Residue substitutions in a minibinder against a Coat F domain-containing protein

A phenylalanine in a target loop is the most distinctive residue of this site, a greasy aromatic ring on which two helices of the binder converge. It belongs to a Coat F domain-containing protein, and the binder is a 63-residue minibinder. Every structure and every outcome below is a model's prediction; none has been measured at the bench.

Target sequence: MNKYDESSRSHDPDESPDHQCNKESGIDATRPVYLTQGEINALQKALLFLKFECKETDSLLYAGSPLLNSVMEKVQEVHVFGAYAKDLYSRPNECTETFMRDKLERFYAEELARRERTEEQKAEILRCCMYPYPIK

Starting binder sequence: GSDKEIEKKFEQGLEKLFKYPHLKPYYTKEFKNKLVKAMKKVFKKWQKEDPNLTADEFIDIVL

Folding the sequences together gives this model.
């Protein structure tokens, strides 16, 4: 254990010691955020709006984000009624799939520089955008 | 308010939430009844800590 290995904790004098305070490092390091249930609920609703209610293709910058999907997963785990949402999301949803496929088709048609994408790549993009709902 | 009035408010709040087309197909009577029961349980628990909490405020927080 590393109580004296506090070197992993901003003891480094390169700036004020412990300014960062978080001793985890790297891409997957976590930092705490303290949210009320109302804030948790608002965030979940905003993310679901971006995915399944916002018709603008610019929303795909967020709907297709694996990082925002990770945020949705974390929010669902701590939402007071998250278990009921998880049950609902366990089933395919034709309405959301139709909505998302239409939005993606419009996005691909609007691209100024046509990108070559395999059908497998398009399927993965759709799967990511559809989270939390399973496809097929 | 009475227990029936609270249930009606919660049902109305859920109906607003599930008006969105992507949610509506999953809003069965069974799912609604389960969620209303869960909301009542949590609401009563939160009221013990905050006796002034209203059903409308609770709905705004969790729905």
């Amino acid at each position: 254990m590393n109580k004296y290995d506090e070197s992993s904790r901003s003891h480094d004098p390169d700036e004020s010691p412990d300014h960062q305070c978080n001793k985890e490092s790297g891409i997957d390091a976590t930092r705490p955020v303290y949210l009320t249930q109302g804030e948790i609920n608002a965030l979940q609703k905003a993310l679901l709006f971006l995915k399944f209610e916002c018709k603008e293709t610019d929303s795909l910058l967020y709907a297709g984000s694996p990082l925002l999907n990770s945020v949705m997963e974390k929010v669902q785990e701590v939402h007071v009624f998250g278990a009921y949402a998880k049950d609902l999301y366990s089933r395919p949803n034709e309405c959301t799939e139709t909505f998302m496929r239409d939005k993606l088709e419009r996005f691909y048609a609007e691209e100024l520089a046509r990108r070559e994408r395999t059908e497998e790549q398009k399927a993965e993009i759709l799967r990511c955008c559809m989270y939390p709902y399973p496809i097929k | 308010g009475s227990d029936k009035e609270i249930e009606k408010k919660f049902e109305q709040g859920l109906e607003k939430l599930f008006k969105y087309p992507h949610l509506k197909p999953y809003y069965t009577k069974e799912f609604k009844n389960k969620l209303v029961k869960a909301m009542k349980k949590v609401f009563k628990k939160w009221q013990k800590e905050d006796p002034n909490l209203t059903a409308d405020e609770f709905i705004d927080i969790v729905l």

The phenylalanine is target Phe81. In the starting complex, binder residues Leu35, Ala38, Met39 and Val42 on helix 2, with Phe58 and Val62 on helix 3, all contact it. Target Tyr84 and Leu88 extend the nonpolar surface. A more polar edge, with target Glu53, Asn93 and Thr96, faces the end of binder helix 1 and the loop after it. Each round compares a variant with the parent sequence, the best design so far.

Round 1. H22N changes a loop residue just after helix 1. His22 rests against target Phe52, Glu53 and Thr96, and its backbone hydrogen-bonds to Asn93. The H22N variant is predicted to associate with the target about as readily as the parent sequence, which stays in place. Asn22 keeps the backbone bond and sits against Cys95 and Thr96, while binder Tyr26 loses a hydrogen bond to the backbone of Arg91. Asparagine is smaller but still polar, which probably suits this polar edge equally well.

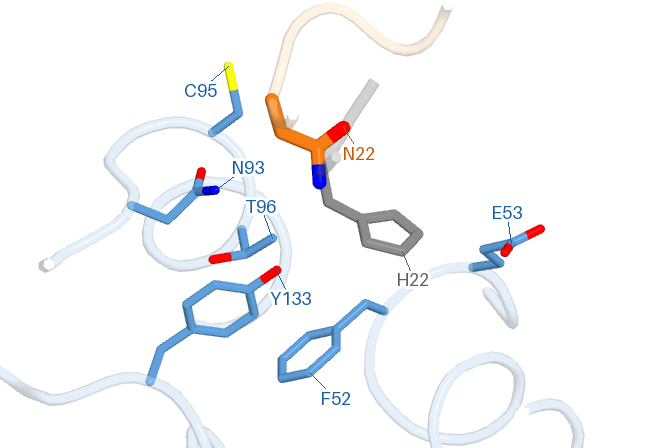
Close-up of H22N, with the old side chain in gray, the new one in orange, and target residues Phe52, Glu53, Asn93, Cys95, Thr96 and Tyr133 in blue. These views use one predicted model apiece and draw its polar contacts as dashes; the text follows the consensus of the predictions, so the two can differ.

Round 2. Q12K falls on helix 1, where Gln12 has no steady contact with the target. The takeaway for Q12K is that predicted binding holds steady, and the parent sequence is unchanged. Lys12 finds no steady contact either. The added positive charge probably has too little to act on here.

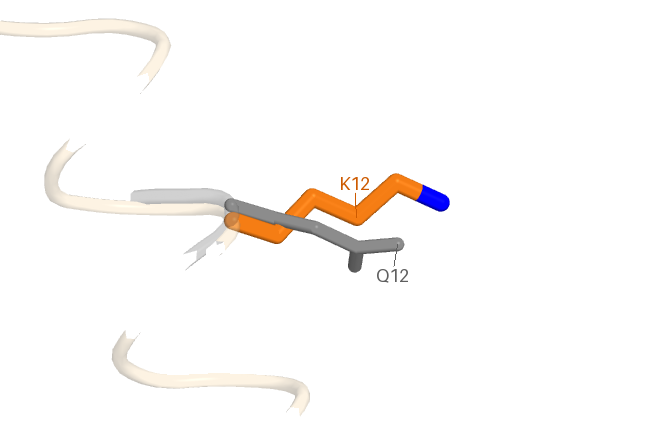
Close-up of Q12K, where no target residue is close enough to be drawn.

Round 3. P21Q+I61L pairs the end of helix 1 with helix 3. Pro21 only grazes target Cys95; Ile61 lies on Gln37 and its backbone hydrogen-bonds to Asn41. P21Q+I61L is flagged as a predicted affinity gain, a plain one, and becomes the parent sequence. The Gln21 side chain hydrogen-bonds to the backbone of Phe52, its own backbone bonds to Glu53, and it also touches Glu53 and Phe99. The backbone bond of Leu61 goes to Gln37 instead, and binder Trp46 gains contact with Val80. The two substitutions arrive together, so the gain belongs to the pair.

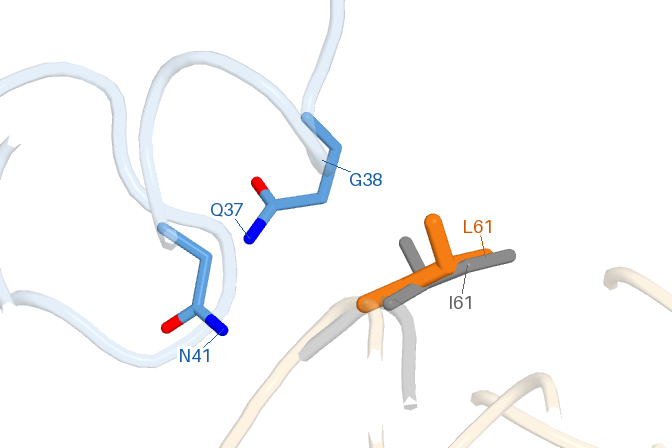
Close-up of I61L, with target residues Gln37, Gly38 and Asn41.

Round 4. Q21E+F58W+L63Q alters three positions. Gln21 holds the contacts just described, Phe58 on helix 3 lies against target Phe81, and Leu63 at the end of the chain only brushes Asn41 and Lys45. Predicted affinity for the target is logged as much worse, and the parent sequence stays. The model cannot place the new residues with confidence, so no new contacts can be read. A negative charge at position 21, close to target Glu53, is a likely contributor, though the three effects cannot be separated.

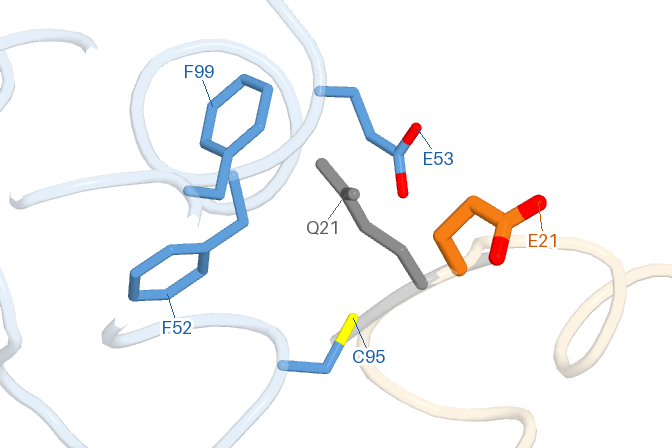
Close-up of Q21E, with target residues Phe52, Glu53, Cys95 and Phe99.

Round 5. Y20F removes a hydroxyl from helix 1, where Tyr20 lies against target Glu53. The Y20F variant is predicted to associate about as readily as the parent sequence, which is retained. Phe20 keeps the same contact. The hydroxyl makes no recorded hydrogen bond to the target, which probably explains why its loss matters little.

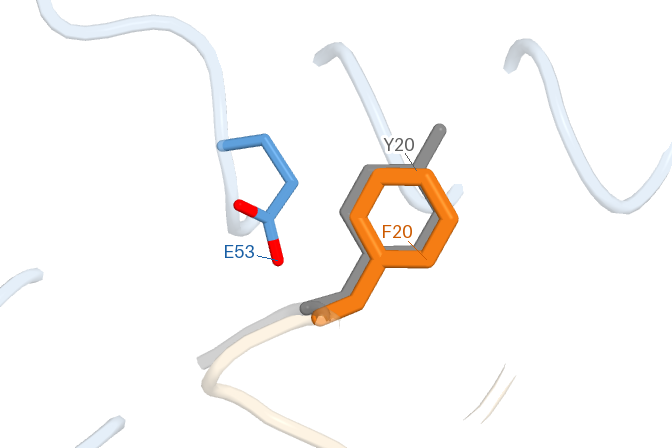
Close-up of Y20F, with target residue Glu53.

Round 6. P25S sits in the loop between helices 1 and 2, where Pro25 makes only slight contact with target Asn93 and Cys95. The takeaway for P25S is that predicted binding is essentially unchanged, and the parent sequence stays. Ser25 still brushes Asn93 but no longer reaches Cys95. With so little contact to begin with, the smaller side chain probably gives up little.

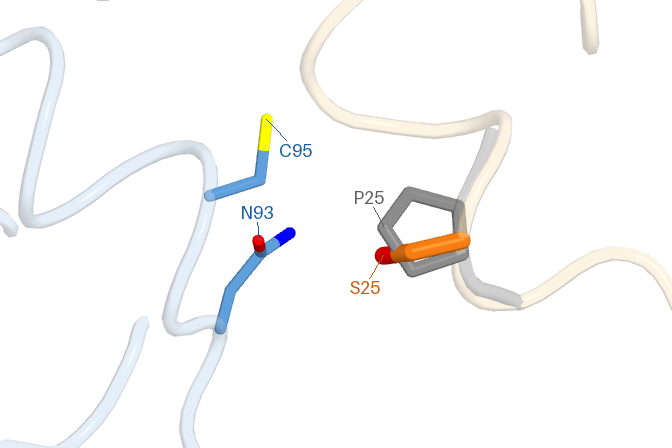
Close-up of P25S, with target residues Asn93 and Cys95.

Round 7. Q21L tests position 21 alone. Gln21 hydrogen-bonds through its side chain to the backbone of Phe52 and through its backbone to Glu53, and it touches Glu53 and Phe99. Q21L is flagged as a likely no-op for predicted affinity, and the parent sequence stays. The backbone of Leu21 bonds to Asn93 instead, while His22 leaves Leu48, Phe52 and Glu53 and meets Cys95. The polar contacts of Gln21 therefore appear replaceable, at least in this parent.

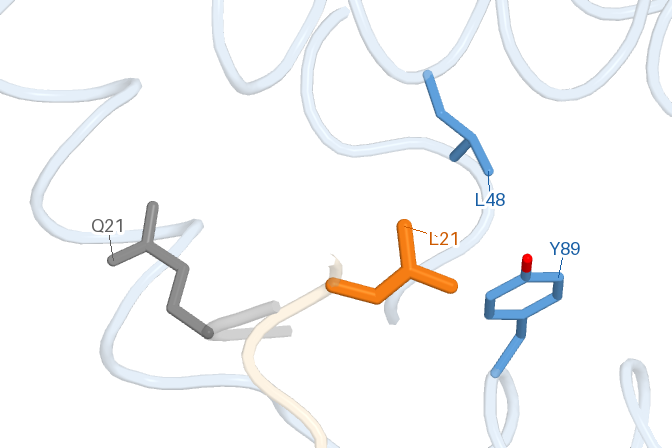
Close-up of Q21L, the old binder laid onto the new pose, with target residues Leu48 and Tyr89.

Round 8. K34F+L61Q changes helices 2 and 3. Lys34 lies along target Tyr84, and the backbone of Leu61 hydrogen-bonds to Gln37. Predicted affinity for the target is logged as maintained, with no change of parent sequence. Phe34 still meets Tyr84; Gln61 keeps the backbone bond and adds contact with Gly38. Elsewhere, Tyr26 loses Asn93, Phe31 loses Tyr84 and Leu35 loses Phe81. The contacts do not show why these losses cost nothing overall.

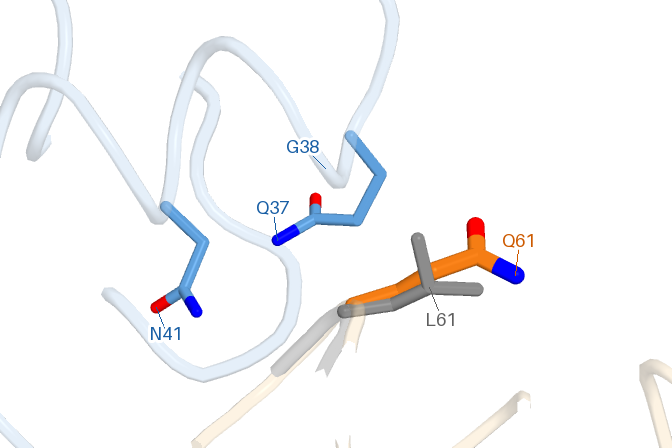
Close-up of L61Q, with target residues Gln37, Gly38 and Asn41.

Round 9. Y20R returns to helix 1, where Tyr20 rests on target Glu53. The Y20R variant is predicted to associate far more readily than the parent sequence and replaces it. Arg20 stays against Glu53. Nearby, the Gln21 side chain now bonds to Tyr89 and its backbone to Asn93, in place of Phe52 and Glu53, and His22 swaps Leu48 for Cys95. The likeliest reason is charge: arginine is positive and glutamate negative.

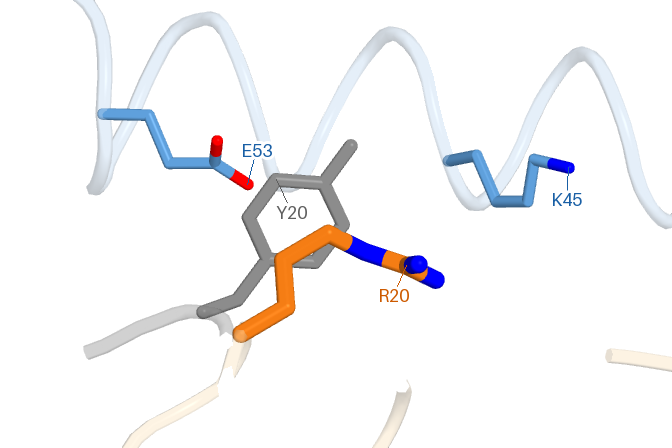
Close-up of Y20R, with target residues Lys45 and Glu53.

Round 10. V42S+L63I touches helix 2 and the chain end. Val42 lies against target Val80 and Phe81, and the backbone of Leu63 hydrogen-bonds to Asn41 and Lys45. The takeaway for V42S+L63I is that predicted binding deteriorates, and the parent sequence stays. Ser42 keeps Phe81 but loses Val80, while Ile63 retains both backbone bonds. Serine is smaller and more polar, a probable poor match for this nonpolar patch, although the pair is not tested separately.

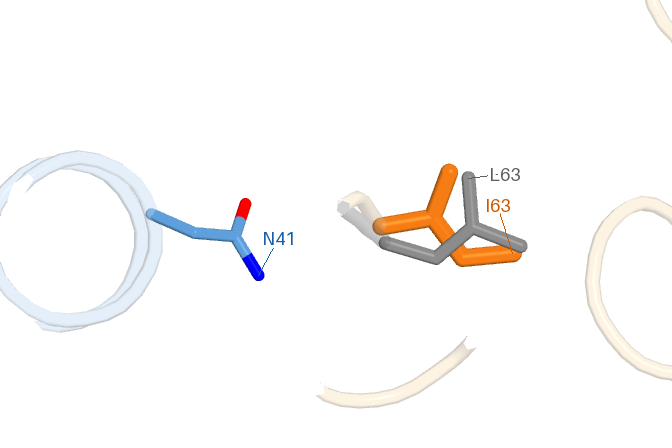
Close-up of L63I, with target residue Asn41.

Round 11. K34I+M39A alters two helix 2 positions. Lys34 lies along target Tyr84, and Met39 covers part of Phe81. K34I+M39A is flagged as a predicted affinity loss, and the parent sequence is kept. Ile34 scarcely reaches Tyr84, Ala39 scarcely reaches Phe81, and Phe31 also loses Tyr84. Both new side chains are shorter, which probably leaves the two target rings less covered; the share of each is unknown.

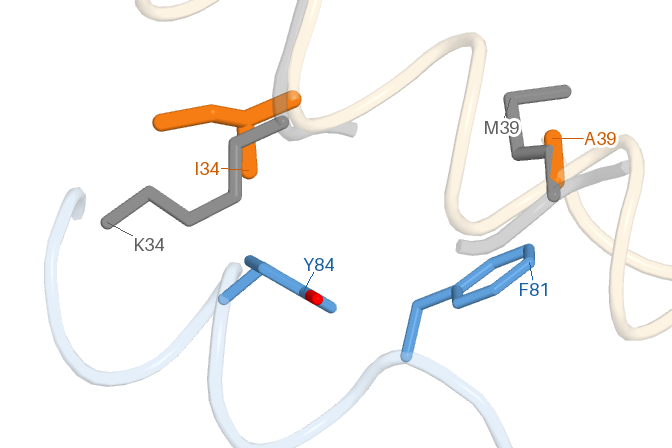
Close-up of M39A and K34I, with target residues Phe81 and Tyr84.

Round 12. R20K+Q21R+Y26M spans the end of helix 1 and the following loop. Arg20 rests on target Glu53; Gln21 bonds to Tyr89 through its side chain and to Asn93 through its backbone; Tyr26 touches Arg91 and its side chain bonds to the backbone of Pro92. Predicted affinity for the target is logged as worse, and the parent sequence stays. Lys20 still meets Glu53, and Arg21 keeps both bonds and adds Leu48. Met26 touches Leu88 and Arg91 but loses the hydrogen bond, which its side chain, lacking a hydroxyl, probably cannot replace. That loss is a candidate cause, not an isolated one.

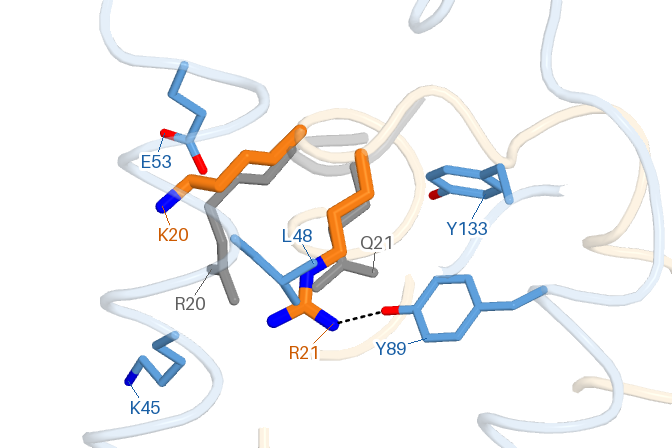
Close-up of Q21R and R20K, with target residues Lys45, Leu48, Glu53, Tyr89 and Tyr133.

Round 13. F18N+R20E changes two helix 1 residues. Phe18 lies against target Leu88, and Arg20 against Glu53. The F18N+R20E variant is predicted to associate less readily than the parent sequence, which remains. Asn18 has no steady contact, and Glu20 places a negative charge beside negative Glu53. Gln21 loses its bonds to Tyr89 and Asn93, and Lys34 loses Tyr84; Tyr26 gains Pro92 and Leu35 gains Phe81. Like charges repel, a likely part of the loss, but the missing aromatic ring may contribute as well.

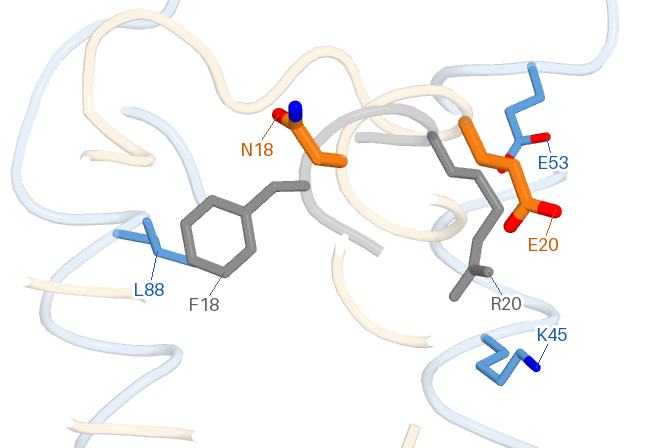
Close-up of R20E and F18N, with target residues Lys45, Glu53 and Leu88.

Round 14. F18L+L61P+V62F combines helix 1 with helix 3. Phe18 covers target Leu88, the backbone of Leu61 bonds to Gln37, and Val62 lies on Val80 and Phe81. The takeaway for F18L+L61P+V62F is that predicted binding deteriorates sharply, and the parent sequence stays. Leu18 hardly meets Leu88, and the backbone of Pro61 bonds to Asn41 instead. Phe62 contacts Asn41, His79, Val80 and Phe81, and Leu35 gains Phe81. The backbones of Gln21 and Asp60 lose their bonds to Asn93 and Asn41. Arg20 leaves Glu53 for the neighborhood of Lys45, exchanging an opposite charge for a like one, a plausible cause among several.

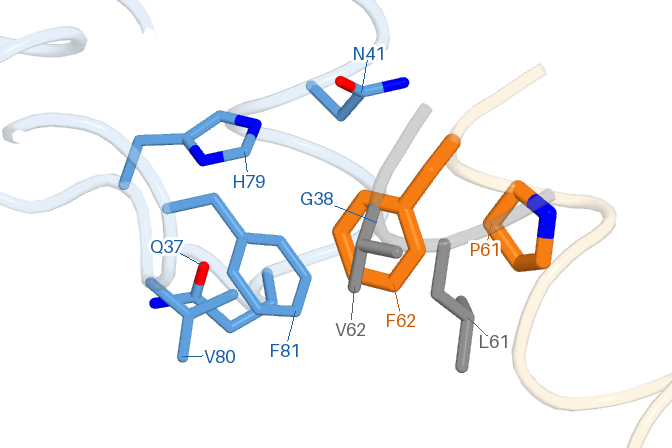
Close-up of V62F and L61P, with target residues Gln37, Gly38, Asn41, His79, Val80 and Phe81.

Round 15. L35F enlarges a helix 2 side chain that lies against target Tyr84. L35F is flagged as a likely no-op for predicted affinity, and the parent sequence is unchanged. Phe35 meets both Phe81 and Tyr84. Leucine and phenylalanine are both nonpolar, so either probably suits this surface; the extra contact brings no predicted benefit.

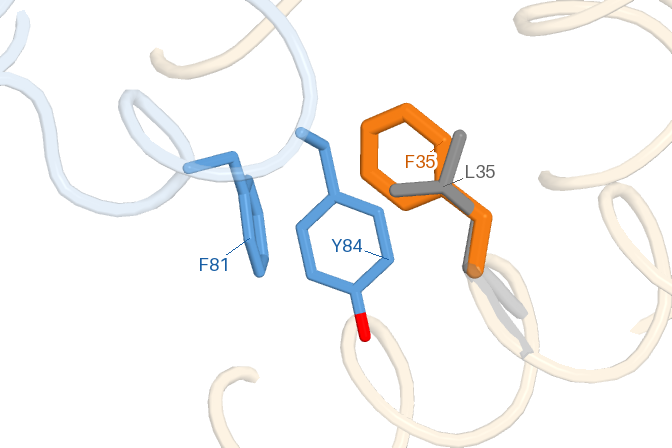
Close-up of L35F, with target residues Phe81 and Tyr84.

Round 16. R20K+H22N+F31I covers helix 1, the loop and helix 2. Arg20 rests on target Glu53, His22 touches Cys95 while its backbone bonds to Asn93, and Phe31 lies against Tyr84 and Leu88. Predicted affinity for the target is logged as improved, a plain gain, and the triple variant becomes the parent sequence. Lys20 stays on Glu53 and forms a salt bridge with it. Asn22 keeps Cys95 and hydrogen-bonds to Thr96, whereas Ile31 has no steady contact. The new polar pairings may outweigh the lost aromatic contact, but no substitution can be credited alone.

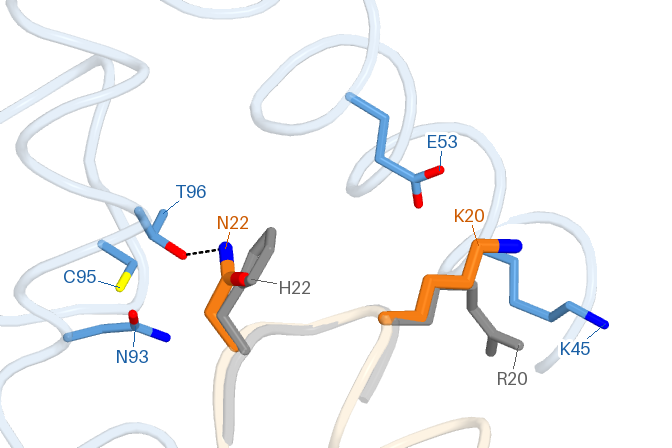
Close-up of H22N and R20K, with target residues Lys45, Glu53, Asn93, Cys95 and Thr96.

Round 17. A38L enlarges a small helix 2 residue that lies against target Tyr84. The A38L variant is predicted to associate less readily than the parent sequence, which stays. Leu38 touches both Phe81 and Tyr84, so the contacts alone do not explain the loss. Crowding by the larger side chain is a possible reason.

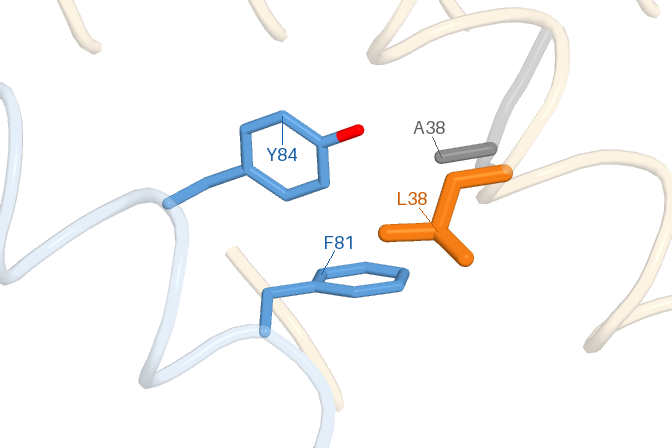
Close-up of A38L, with target residues Phe81 and Tyr84.

Round 18. Y26N+L61Q+V62Y changes the loop and helix 3. Tyr26 touches target Arg91 and its side chain bonds to the backbone of Pro92; the backbone of Leu61 bonds to Gln37 and Asn41; Val62 covers Val80 and Phe81. The takeaway for Y26N+L61Q+V62Y is that predicted binding deteriorates sharply, and the parent sequence stays. Asn26 has no steady contact, Gln61 keeps only the bond to Asn41, and Tyr62 moves to Gln37 and Gly38. Asn22 loses Thr96 and the backbone of Asp60 loses Asn41, although Ile31 gains Asp87 and Leu88 and Ala38 gains Phe81. Losing nonpolar cover on Val80 and Phe81 is a likely contributor, inseparable from the rest.

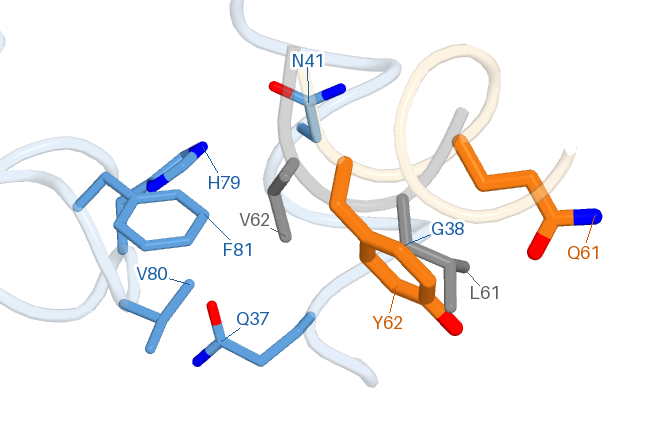
Close-up of V62Y and L61Q, with target residues Gln37, Gly38, Asn41, His79, Val80 and Phe81.

The best design overall is the variant from round 16. It differs from the start by Y20K+P21Q+H22N+F31I+I61L and is predicted to bind far better, with a confidently modelled interface.

Final binder sequence: GSDKEIEKKFEQGLEKLFKKQNLKPYYTKEIKNKLVKAMKKVFKKWQKEDPNLTADEFIDLVL

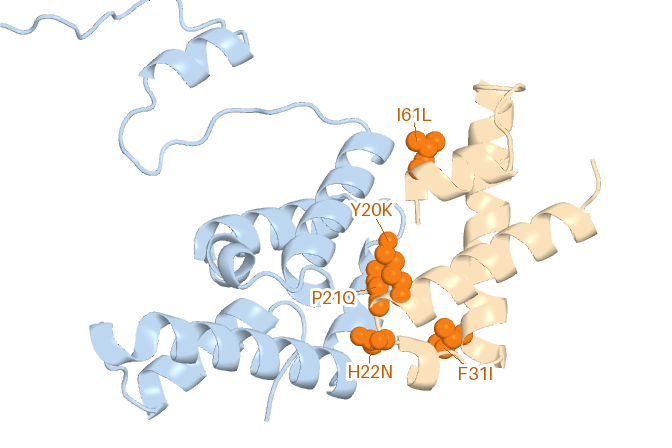
The whole final complex, with the target in pale blue, the binder in pale orange, and the side chains that differ from the start as orange spheres.

What the predictions favor is a nonpolar core with a charged and polar rim. Around target Phe81 and Val80, the binder does well with Met39, Val42, Phe58 and Val62. Every variant that alters one of these is predicted to bind less well, though always alongside other changes. Position 38 favors a small side chain: alanine outperforms leucine in a clean single test. Position 35 accepts leucine or phenylalanine. At position 34, lysine or phenylalanine can lie along Tyr84, while isoleucine appears only in a losing pair.

The clearest lesson concerns position 20, facing target Glu53. Arginine is strongly favored over tyrosine, and lysine appears in the best design with a salt bridge. Phenylalanine merely matches tyrosine, and glutamate is best avoided there. Beside it, position 21 tolerates glutamine or leucine, whereas glutamate appears only in a much weaker triple variant. Asparagine at position 22 suits the polar edge near Thr96, but its own share of the final gain is unresolved.

Phe18 on Leu88 and Tyr26 near Arg91 and Pro92 look worth keeping, since their replacements occur only in weaker combinations. The end of helix 3 contributes largely through backbone hydrogen bonds to Gln37, Asn41 and Lys45, so its shape deserves protection; leucine serves at position 61, and proline is a risk. Positions 12 and 25 have little predicted influence and offer room for other design needs. Above all, added contact is not a reliable guide here: larger side chains at positions 35 and 38 touch more of the target without any predicted gain.